The target is an HK97 gp10 family phage protein from Actinoplanes.

Target sequence: MIGVETDGQALKKVARALRDEEDGKALARDLGKSIRKALEPAVIEARAGIMGMPSMGLPVEGQPLRQAISRRIKAQARLSGRAPGARVRVTKKGMPRGFELAARRTNRRKGWRHPVHGNTEKWVQQIGQPGWFDDPMRRGRPRYRAAVLTAMNEAARRITRKV

Starting binder: ELSEEELKEILAELLEYLNKILEKFDDDDWDDDGDDDDDIDFDFEFPPNPGSLATIVFMQIVRKLLGMSGDDAEFLFDFLFDRFSR

Structure prediction before any mutation:
Amino acid sequence: MIGVETDGQALKKVARALRDEEDGKALARDLGKSIRKALEPAVIEARAGIMGMPSMGLPVEGQPLRQAISRRIKAQARLSGRAPGARVRVTKKGMPRGFELAARRTNRRKGWRHPVHGNTEKWVQQIGQPGWFDDPMRRGRPRYRAAVLTAMNEAARRITRKV
Amino acid sequence: ELSEEELKEILAELLEYLNKILEKFDDDDWDDDGDDDDDIDFDFEFPPNPGSLATIVFMQIVRKLLGMSGDDAEFLFDFLFDRFSR
Repeated sequence: MIGVETDGQALKKVARALRDEEDGKALARDLGKSIRKALEPAVIEARAGIMGMPSMGLPVEGQPLRQAISRRIKAQARLSGRAPGARVRVTKKGMPRGFELAARRTNRRKGWRHPVHGNTEKWVQQIGQPGWFDDPMRRGRPRYRAAVLTAMNEAARRITRKV
Repeated sequence: ELSEEELKEILAELLEYLNKILEKFDDDDWDDDGDDDDDIDFDFEFPPNPGSLATIVFMQIVRKLLGMSGDDAEFLFDFLFDRFSR
């Protein structure tokens, strides 16, 4: 049972504030940005982890593999639906064919060999750095989760000041 | 002037509206193939055992505007959470 004394006019004011396209879009934009910004330190720590990996193996787009992985570490947010959340992710979009698993492999393995782009007569030694992603994420989890919570509360307060 | 049932319907409509707005600002590739074991990520699931993020933000706004106690807001949140679970 709901034990709330409520004012229908107050609820209509909230509905009007959220239906105003400018206010609704500002809320959504602000919340997404705040969550991703709250996770920026986690992204920085993950980048530091992979950049500690020795520079060996086949360049990706003219750059070391560690650099290619580092550029693909992102903070992401899902604001809607049944399972909202935030995450730090290493995407494989934009990785050349044959390197789609590089982030996972470098996080799991010290090294391996593979042929260059299907050429069985040319092999490279690939170096990994086990734990480069998982360790900083686990170490910082309470701090990063608290930062996301703070960002959500700050965003909510900003929208209510307009009412 | 508002019955309890009318209040519940208005709140449900507001939550659906807010959820539609928020959906437009979800990151594009949250549900793409990168959710398989081929990518690596670290989720900060939030909040524990809740409905959507929209519900939490909405309840904070409603709580501030209506002067609800924390207990009353939590009760209303649980009611609306059931609706989002569908």

Every structure and effect below came from comparing computed interfaces, and none was measured.

## Round 1: position 42

The F42Y variant was predicted to engage the target about as strongly as the starting binder. The start had no reliable pose to compare. Tyr42, on the binder's strand, made a backbone hydrogen bond with target Val88 and lay against Phe133, Met137, Arg138 and Arg141. The start remained the template.

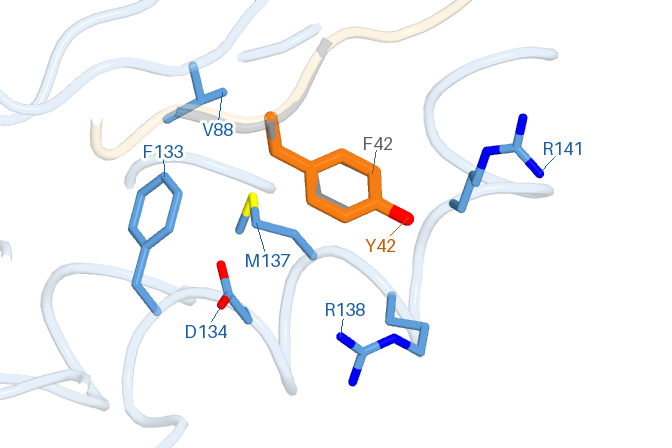
F42Y near target Val88, Phe133 and Met137, with the old side chain gray, the new one orange and target residues blue. Here and below, any dashes link polar atoms that lie close in one sampled model; a bond that most other predictions lack is treated as absent in the text.

## Round 2: positions 22, 34, 38 and 42

With L22F, G34D, D38V and F42Y in place, the binder was predicted to outbind the still unplaced template, and replaced it. Phe22, in the first helix, settled against target Leu27, Ala28, Leu31 and Leu79, a greasy patch suited to an aromatic ring. Val38 touched target Arg89, Asp34 found no lasting partner, and Tyr42 sat much as in round 1. Since F42Y alone had been neutral, the gain probably needed at least one of the others.

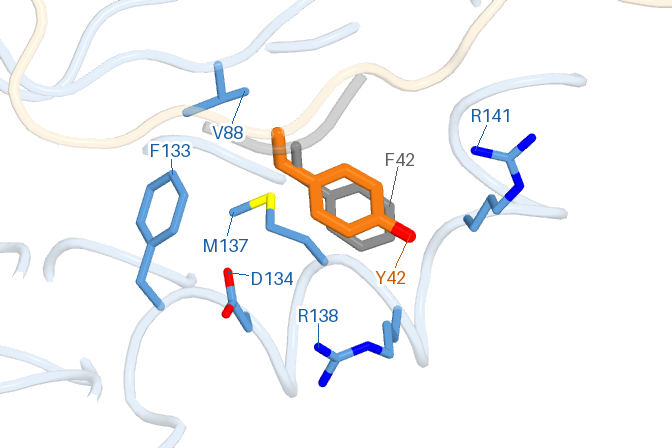
F42Y beside target Val88, Phe133, Met137 and Arg138.

## Round 3: positions 4, 14 and 65

Predicted affinity after E4S, L14E and L65I was essentially unchanged, so the template stayed. Ser4, like Glu4, only grazed target Ile2. Glu14 gave up leucine's contact with target Val14 but formed a salt bridge with Arg19, while Ile65 traded target Thr160 for Val163. These exchanges may have balanced out.

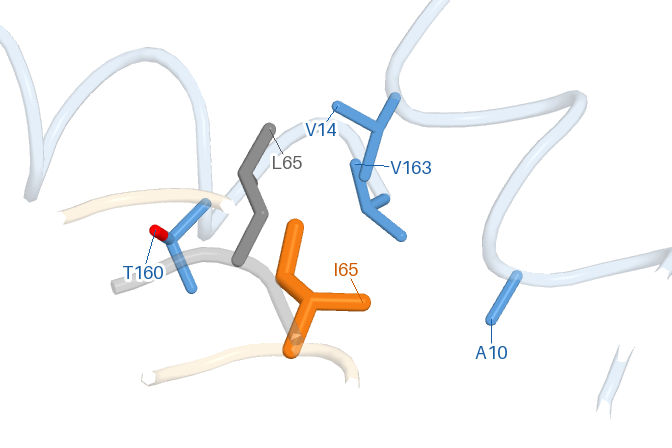
L65I near target Val14, Thr160 and Val163, with the old binder overlaid on the new pose.

## Round 4: positions 25 and 40

Relative to the template, F25Y and I40L made a better predicted binder, and both were kept. Tyr25 retained the ring's packing on target Glu21, Gly24 and Lys25 and added a hydrogen bond to Glu21. Leu40 preserved isoleucine's backbone bond to target Val90 and its contacts with Ala103, Arg104, Asn107 and Phe133, and also reached Trp132. Either could have helped.

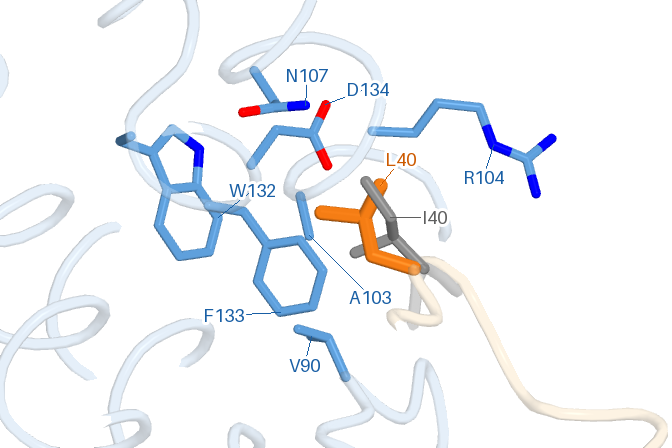
I40L among target Val90, Ala103, Trp132 and Phe133.

## Round 5: position 45

E45K was probably neutral, going by the prediction, and was not kept. Lys45 lost glutamate's salt bridge with target Arg141 but retained the backbone hydrogen bond to Arg145. A tolerated charge reversal suggested that this bridge contributed little.

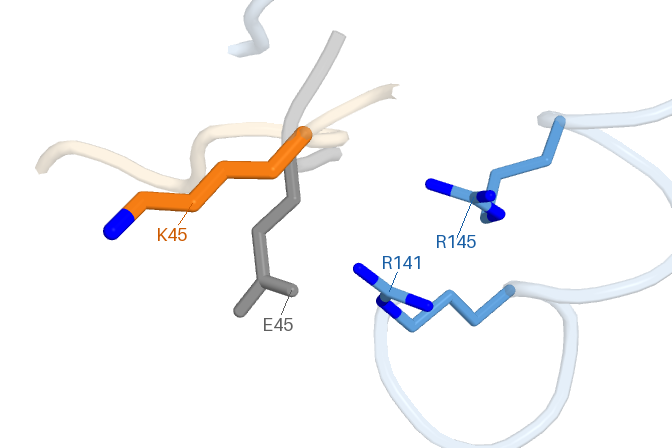
E45K beside target Arg141 and Arg145.

## Round 6: position 40

The L40H variant engaged the target less strongly than the template in the prediction, and was discarded. Leucine's whole set of contacts disappeared, including the backbone bond to target Val90, and His40 merely brushed Asp134. A polar ring probably fitted poorly where leucine had nestled against Val90, Trp132 and Phe133.

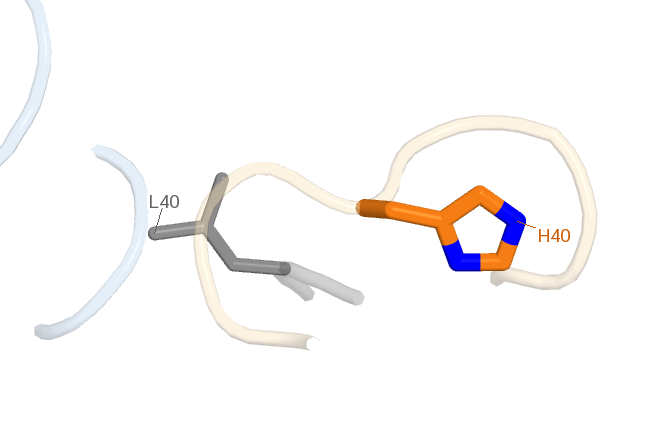
L40H with the old binder overlaid on the new pose, and no target residue close enough to draw.

## Round 7: positions 26 and 39

With D26S and D39Y, the binder was expected to underperform the template, which stayed. Asp26 had hydrogen-bonded to the backbone of target Leu79 and Ser80, whereas Ser26 hardly reached that region. Asp39 had bonded to the backbone of target Val90, Ala103 and Arg104 and formed a salt bridge with Arg104. Tyr39 offered only packing, on Thr91, Lys92, Leu101 and Arg104. Losing either polar anchor could explain the drop.

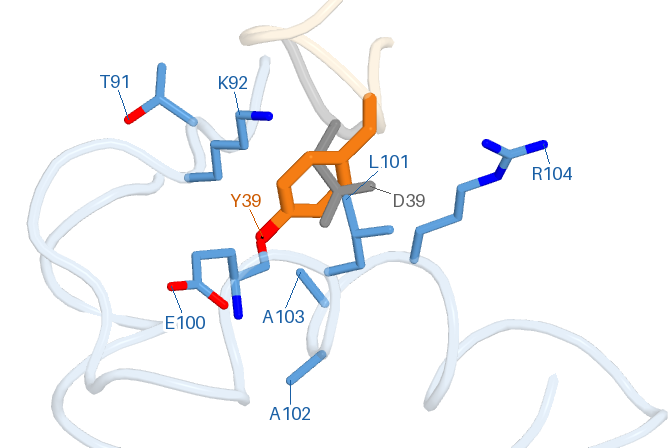
D39Y near target Thr91, Lys92, Leu101 and Arg104.

## Round 8: positions 25, 30 and 44

Modelled affinity after Y25Q, W30H and F44D fell sharply, and the variant, which had no trustworthy pose, was dropped. Besides Tyr25, it lacked Trp30, which had covered target Gln76, Arg89 and Thr91, and Phe44, which had sat among target Leu39, Val88, Met137 and Tyr144. A charge in that hydrophobic site was plausibly costly, although three aromatics changed together.

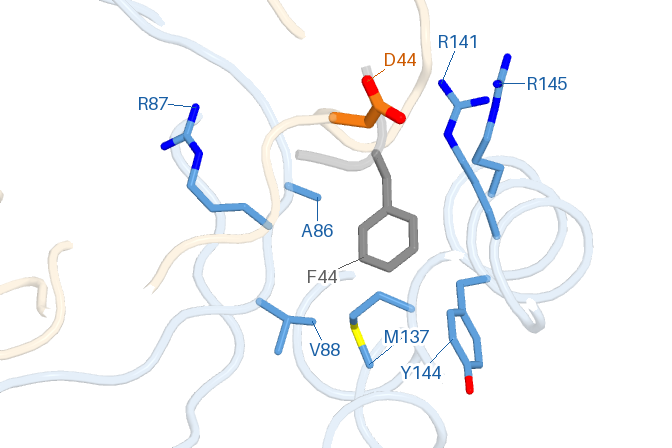
F44D among target Val88, Met137, Arg141 and Tyr144.

## Round 9: positions 1, 34 and 39

Compared with the template, E1F, D34V and D39Y gave a poorer predicted binder, and were left behind. Phe1 removed a like-charge pairing with target Glu5, but Val34 lost aspartate's salt bridge to target Lys93, and Tyr39 again lost the network around target Arg104. D39Y was now a common suspect in two declines, though never tested alone.

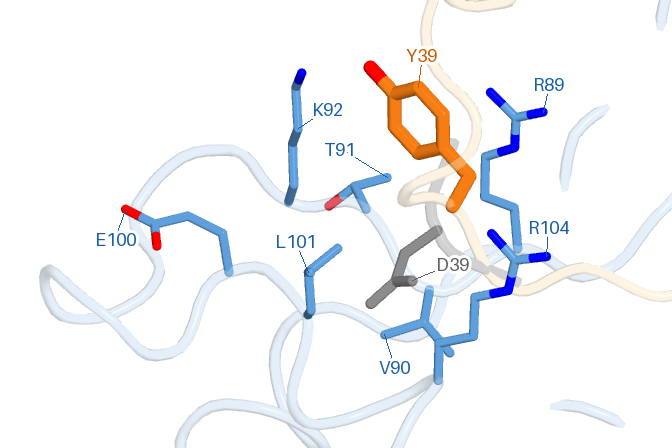
D39Y near target Arg89, Thr91 and Lys92.

## Round 10: positions 22, 30, 34 and 43

F22N, W30E, D34W and D43E together were computed to be much worse for binding, and were rejected. No dependable pose remained. Phe22's hydrophobic packing, Trp30's broad contact, and the salt bridges from Asp34 to target Lys93 and Asp43 to target Arg87 had all been put at risk. Replacing two aromatics with polar residues seemed the likeliest cause.

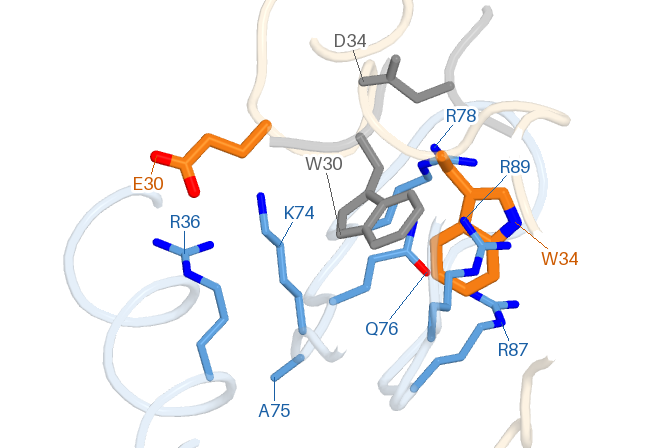
D34W and W30E near target Gln76, Arg78 and Arg89, with the variant overlaid on the earlier pose.

## Round 11: position 76

The L76I variant was predicted to engage the target more strongly than the template, and took its place. Neither side chain, in the binder's fourth helix, made lasting target contact. Elsewhere, binder Lys64 gained a hydrogen bond to target Asn153 while some other contacts lapsed. The contacts did not really explain the gain.

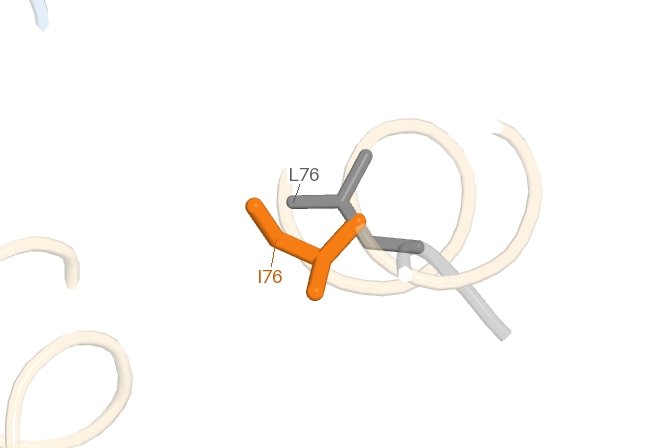
L76I, with no target residue close enough to draw.

## Round 12: positions 21 and 40

With I21L and L40I, the binder was predicted to fall far short of the template, so neither was kept. Leu21 still touched target Gly24 but lost Leu18. Ile40 lost target Trp132, reversing that part of round 4. The direction fitted a preference for Ile21 or Leu40, but such small losses hardly accounted for the size of the drop.

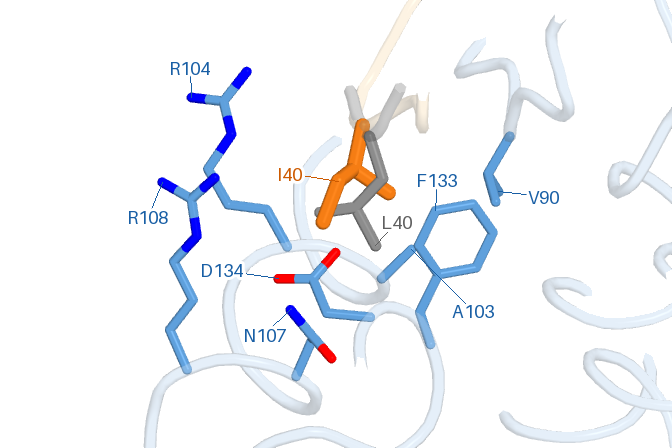
L40I among target Val90, Ala103, Asn107 and Phe133.

## Round 13: position 43

Expected affinity after D43Y was reduced, and the template stood. Tyr43 leaned on target Gly85 and Arg87 and hydrogen-bonded to the backbone of Pro84, but gave up aspartate's salt bridge to Arg87. Binder Asp41 picked up that arginine, apparently without making up the loss. An acid seemed the better partner here.

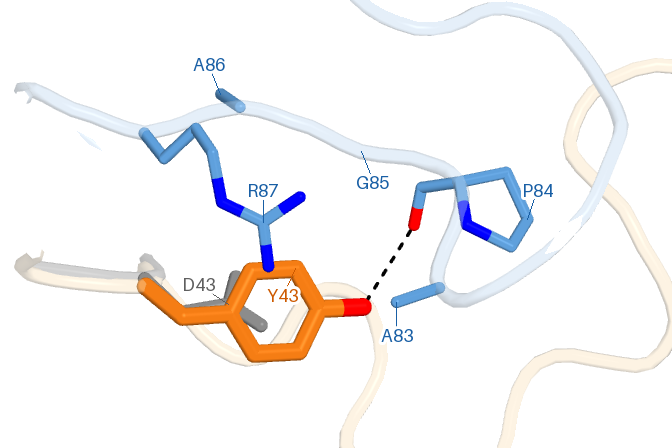
D43Y beside target Pro84, Gly85 and Arg87.

## Round 14: positions 17 and 81

Against the template, Y17L and F81R produced a better predicted binder, and both were carried forward. Leu17 kept tyrosine's contacts with target Leu18 and Arg19 and added Ala15, perhaps fitting more snugly against that helix. Position 81 had no stable target contact before or after, though an indirect contribution could not be excluded.

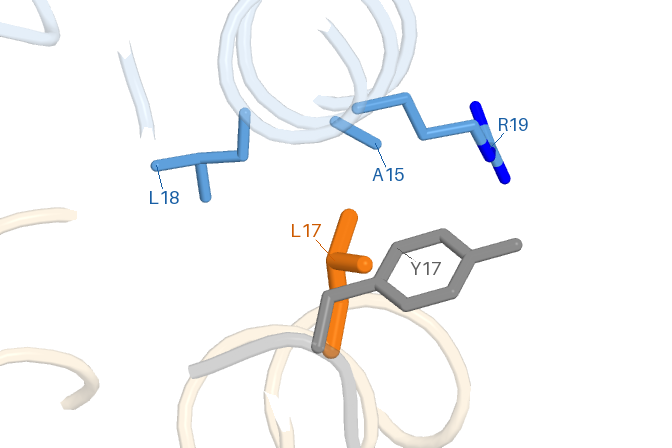
Y17L against target Ala15, Leu18 and Arg19.

## Round 15: positions 1 and 14

E1F with L14K came out as a far worse binder in the prediction, and was set aside. Phe1 skimmed target Thr6, where Glu1 had held no contact. Leu14 had lightly touched target Leu11, Val14, Ala15 and Leu18, while Lys14 rested on Ala15 alone. Binder Glu13 also lost its salt bridge to target Arg19. With glutamate tolerated at position 14 in round 3, positive charge near Arg19 was a possible culprit, though E1F could also have contributed.

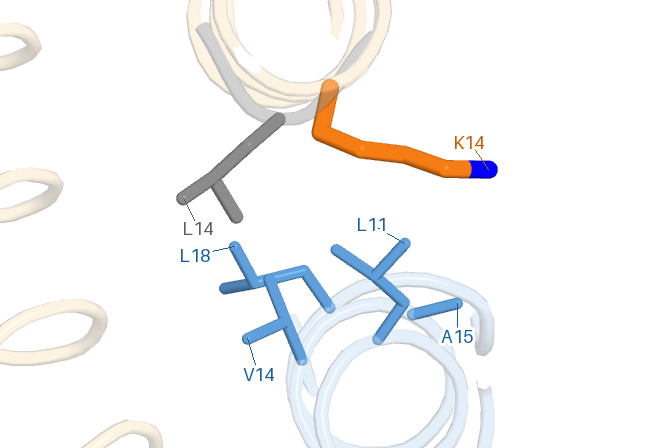
L14K near target Leu11, Val14, Ala15 and Leu18.

## Round 16: positions 23, 45 and 68

The variant carrying E23K, E45F and M68L was predicted to engage the target more strongly, and became the template. Phe45 exchanged the salt bridge with target Arg141 for packing on Arg145, Val148, Leu149 and Met152, plus a backbone bond with Ala86. Binder Phe46 meanwhile lost target Arg145 and Val148. Position 23 still only grazed target Ser80, and position 68 remained without a steady partner. Phe45 was the likeliest contributor, though not isolated.

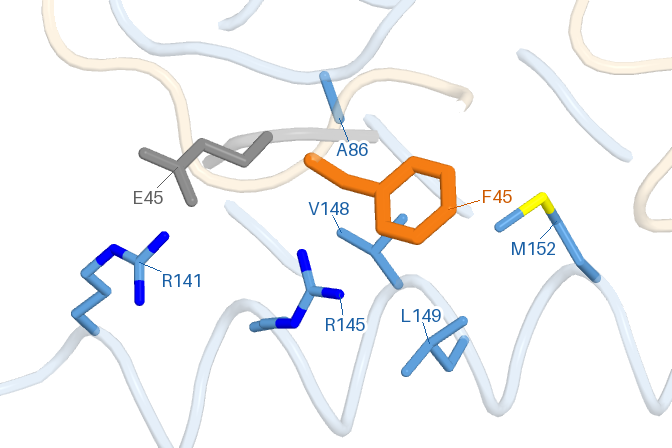
E45F among target Ala86, Arg145, Val148, Leu149 and Met152.

## What the target wanted

The round 16 design was the best overall, with a confidently modelled interface and far better predicted binding than the start.

Final binder: ELSEEELKEILAELLELLNKIFKKYDDDDWDDDDDDDVDLDYDFFFPPNPGSLATIVFMQIVRKLLGLSGDDAEFIFDFLRDRFSR

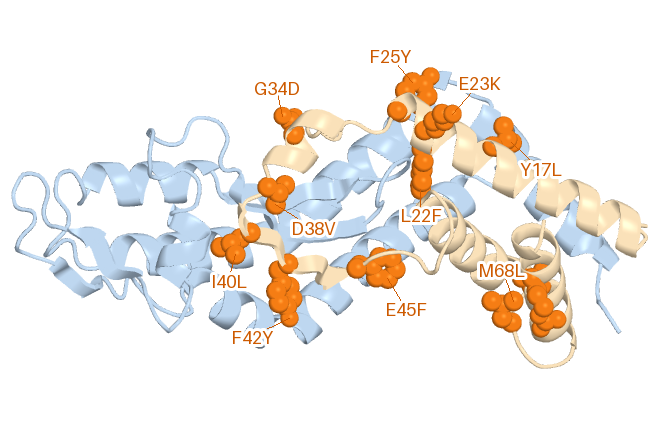
The final complex, with the target pale blue, the binder pale orange and side chains that differ from the start as orange spheres.

The predictions favored a binder strand at positions 39 to 45, paired with the backbone of target Ala86, Val88 and Val90. It carried Leu40, Tyr42, Phe44 and Phe45 against hydrophobic surfaces, with Asp39 and Asp43 meeting target Arg104 and Arg87. In the binder's first helix, the favored residues were aliphatic Leu17 and Ile21 near target Ala15 and Leu18, Phe22 on the leucine patch, and Tyr25 beside target Glu21. Between helix and strand, Trp30 supplied a broad ring, while Asp26 and Asp34 met the target's backbone and Lys93, respectively.

The predictions most directly disfavored histidine at binder position 40 and tyrosine at 43. On the weaker evidence of combined mutations, they also argued against replacing the interface aromatics with more polar residues, removing the anchoring aspartates, or placing lysine at position 14.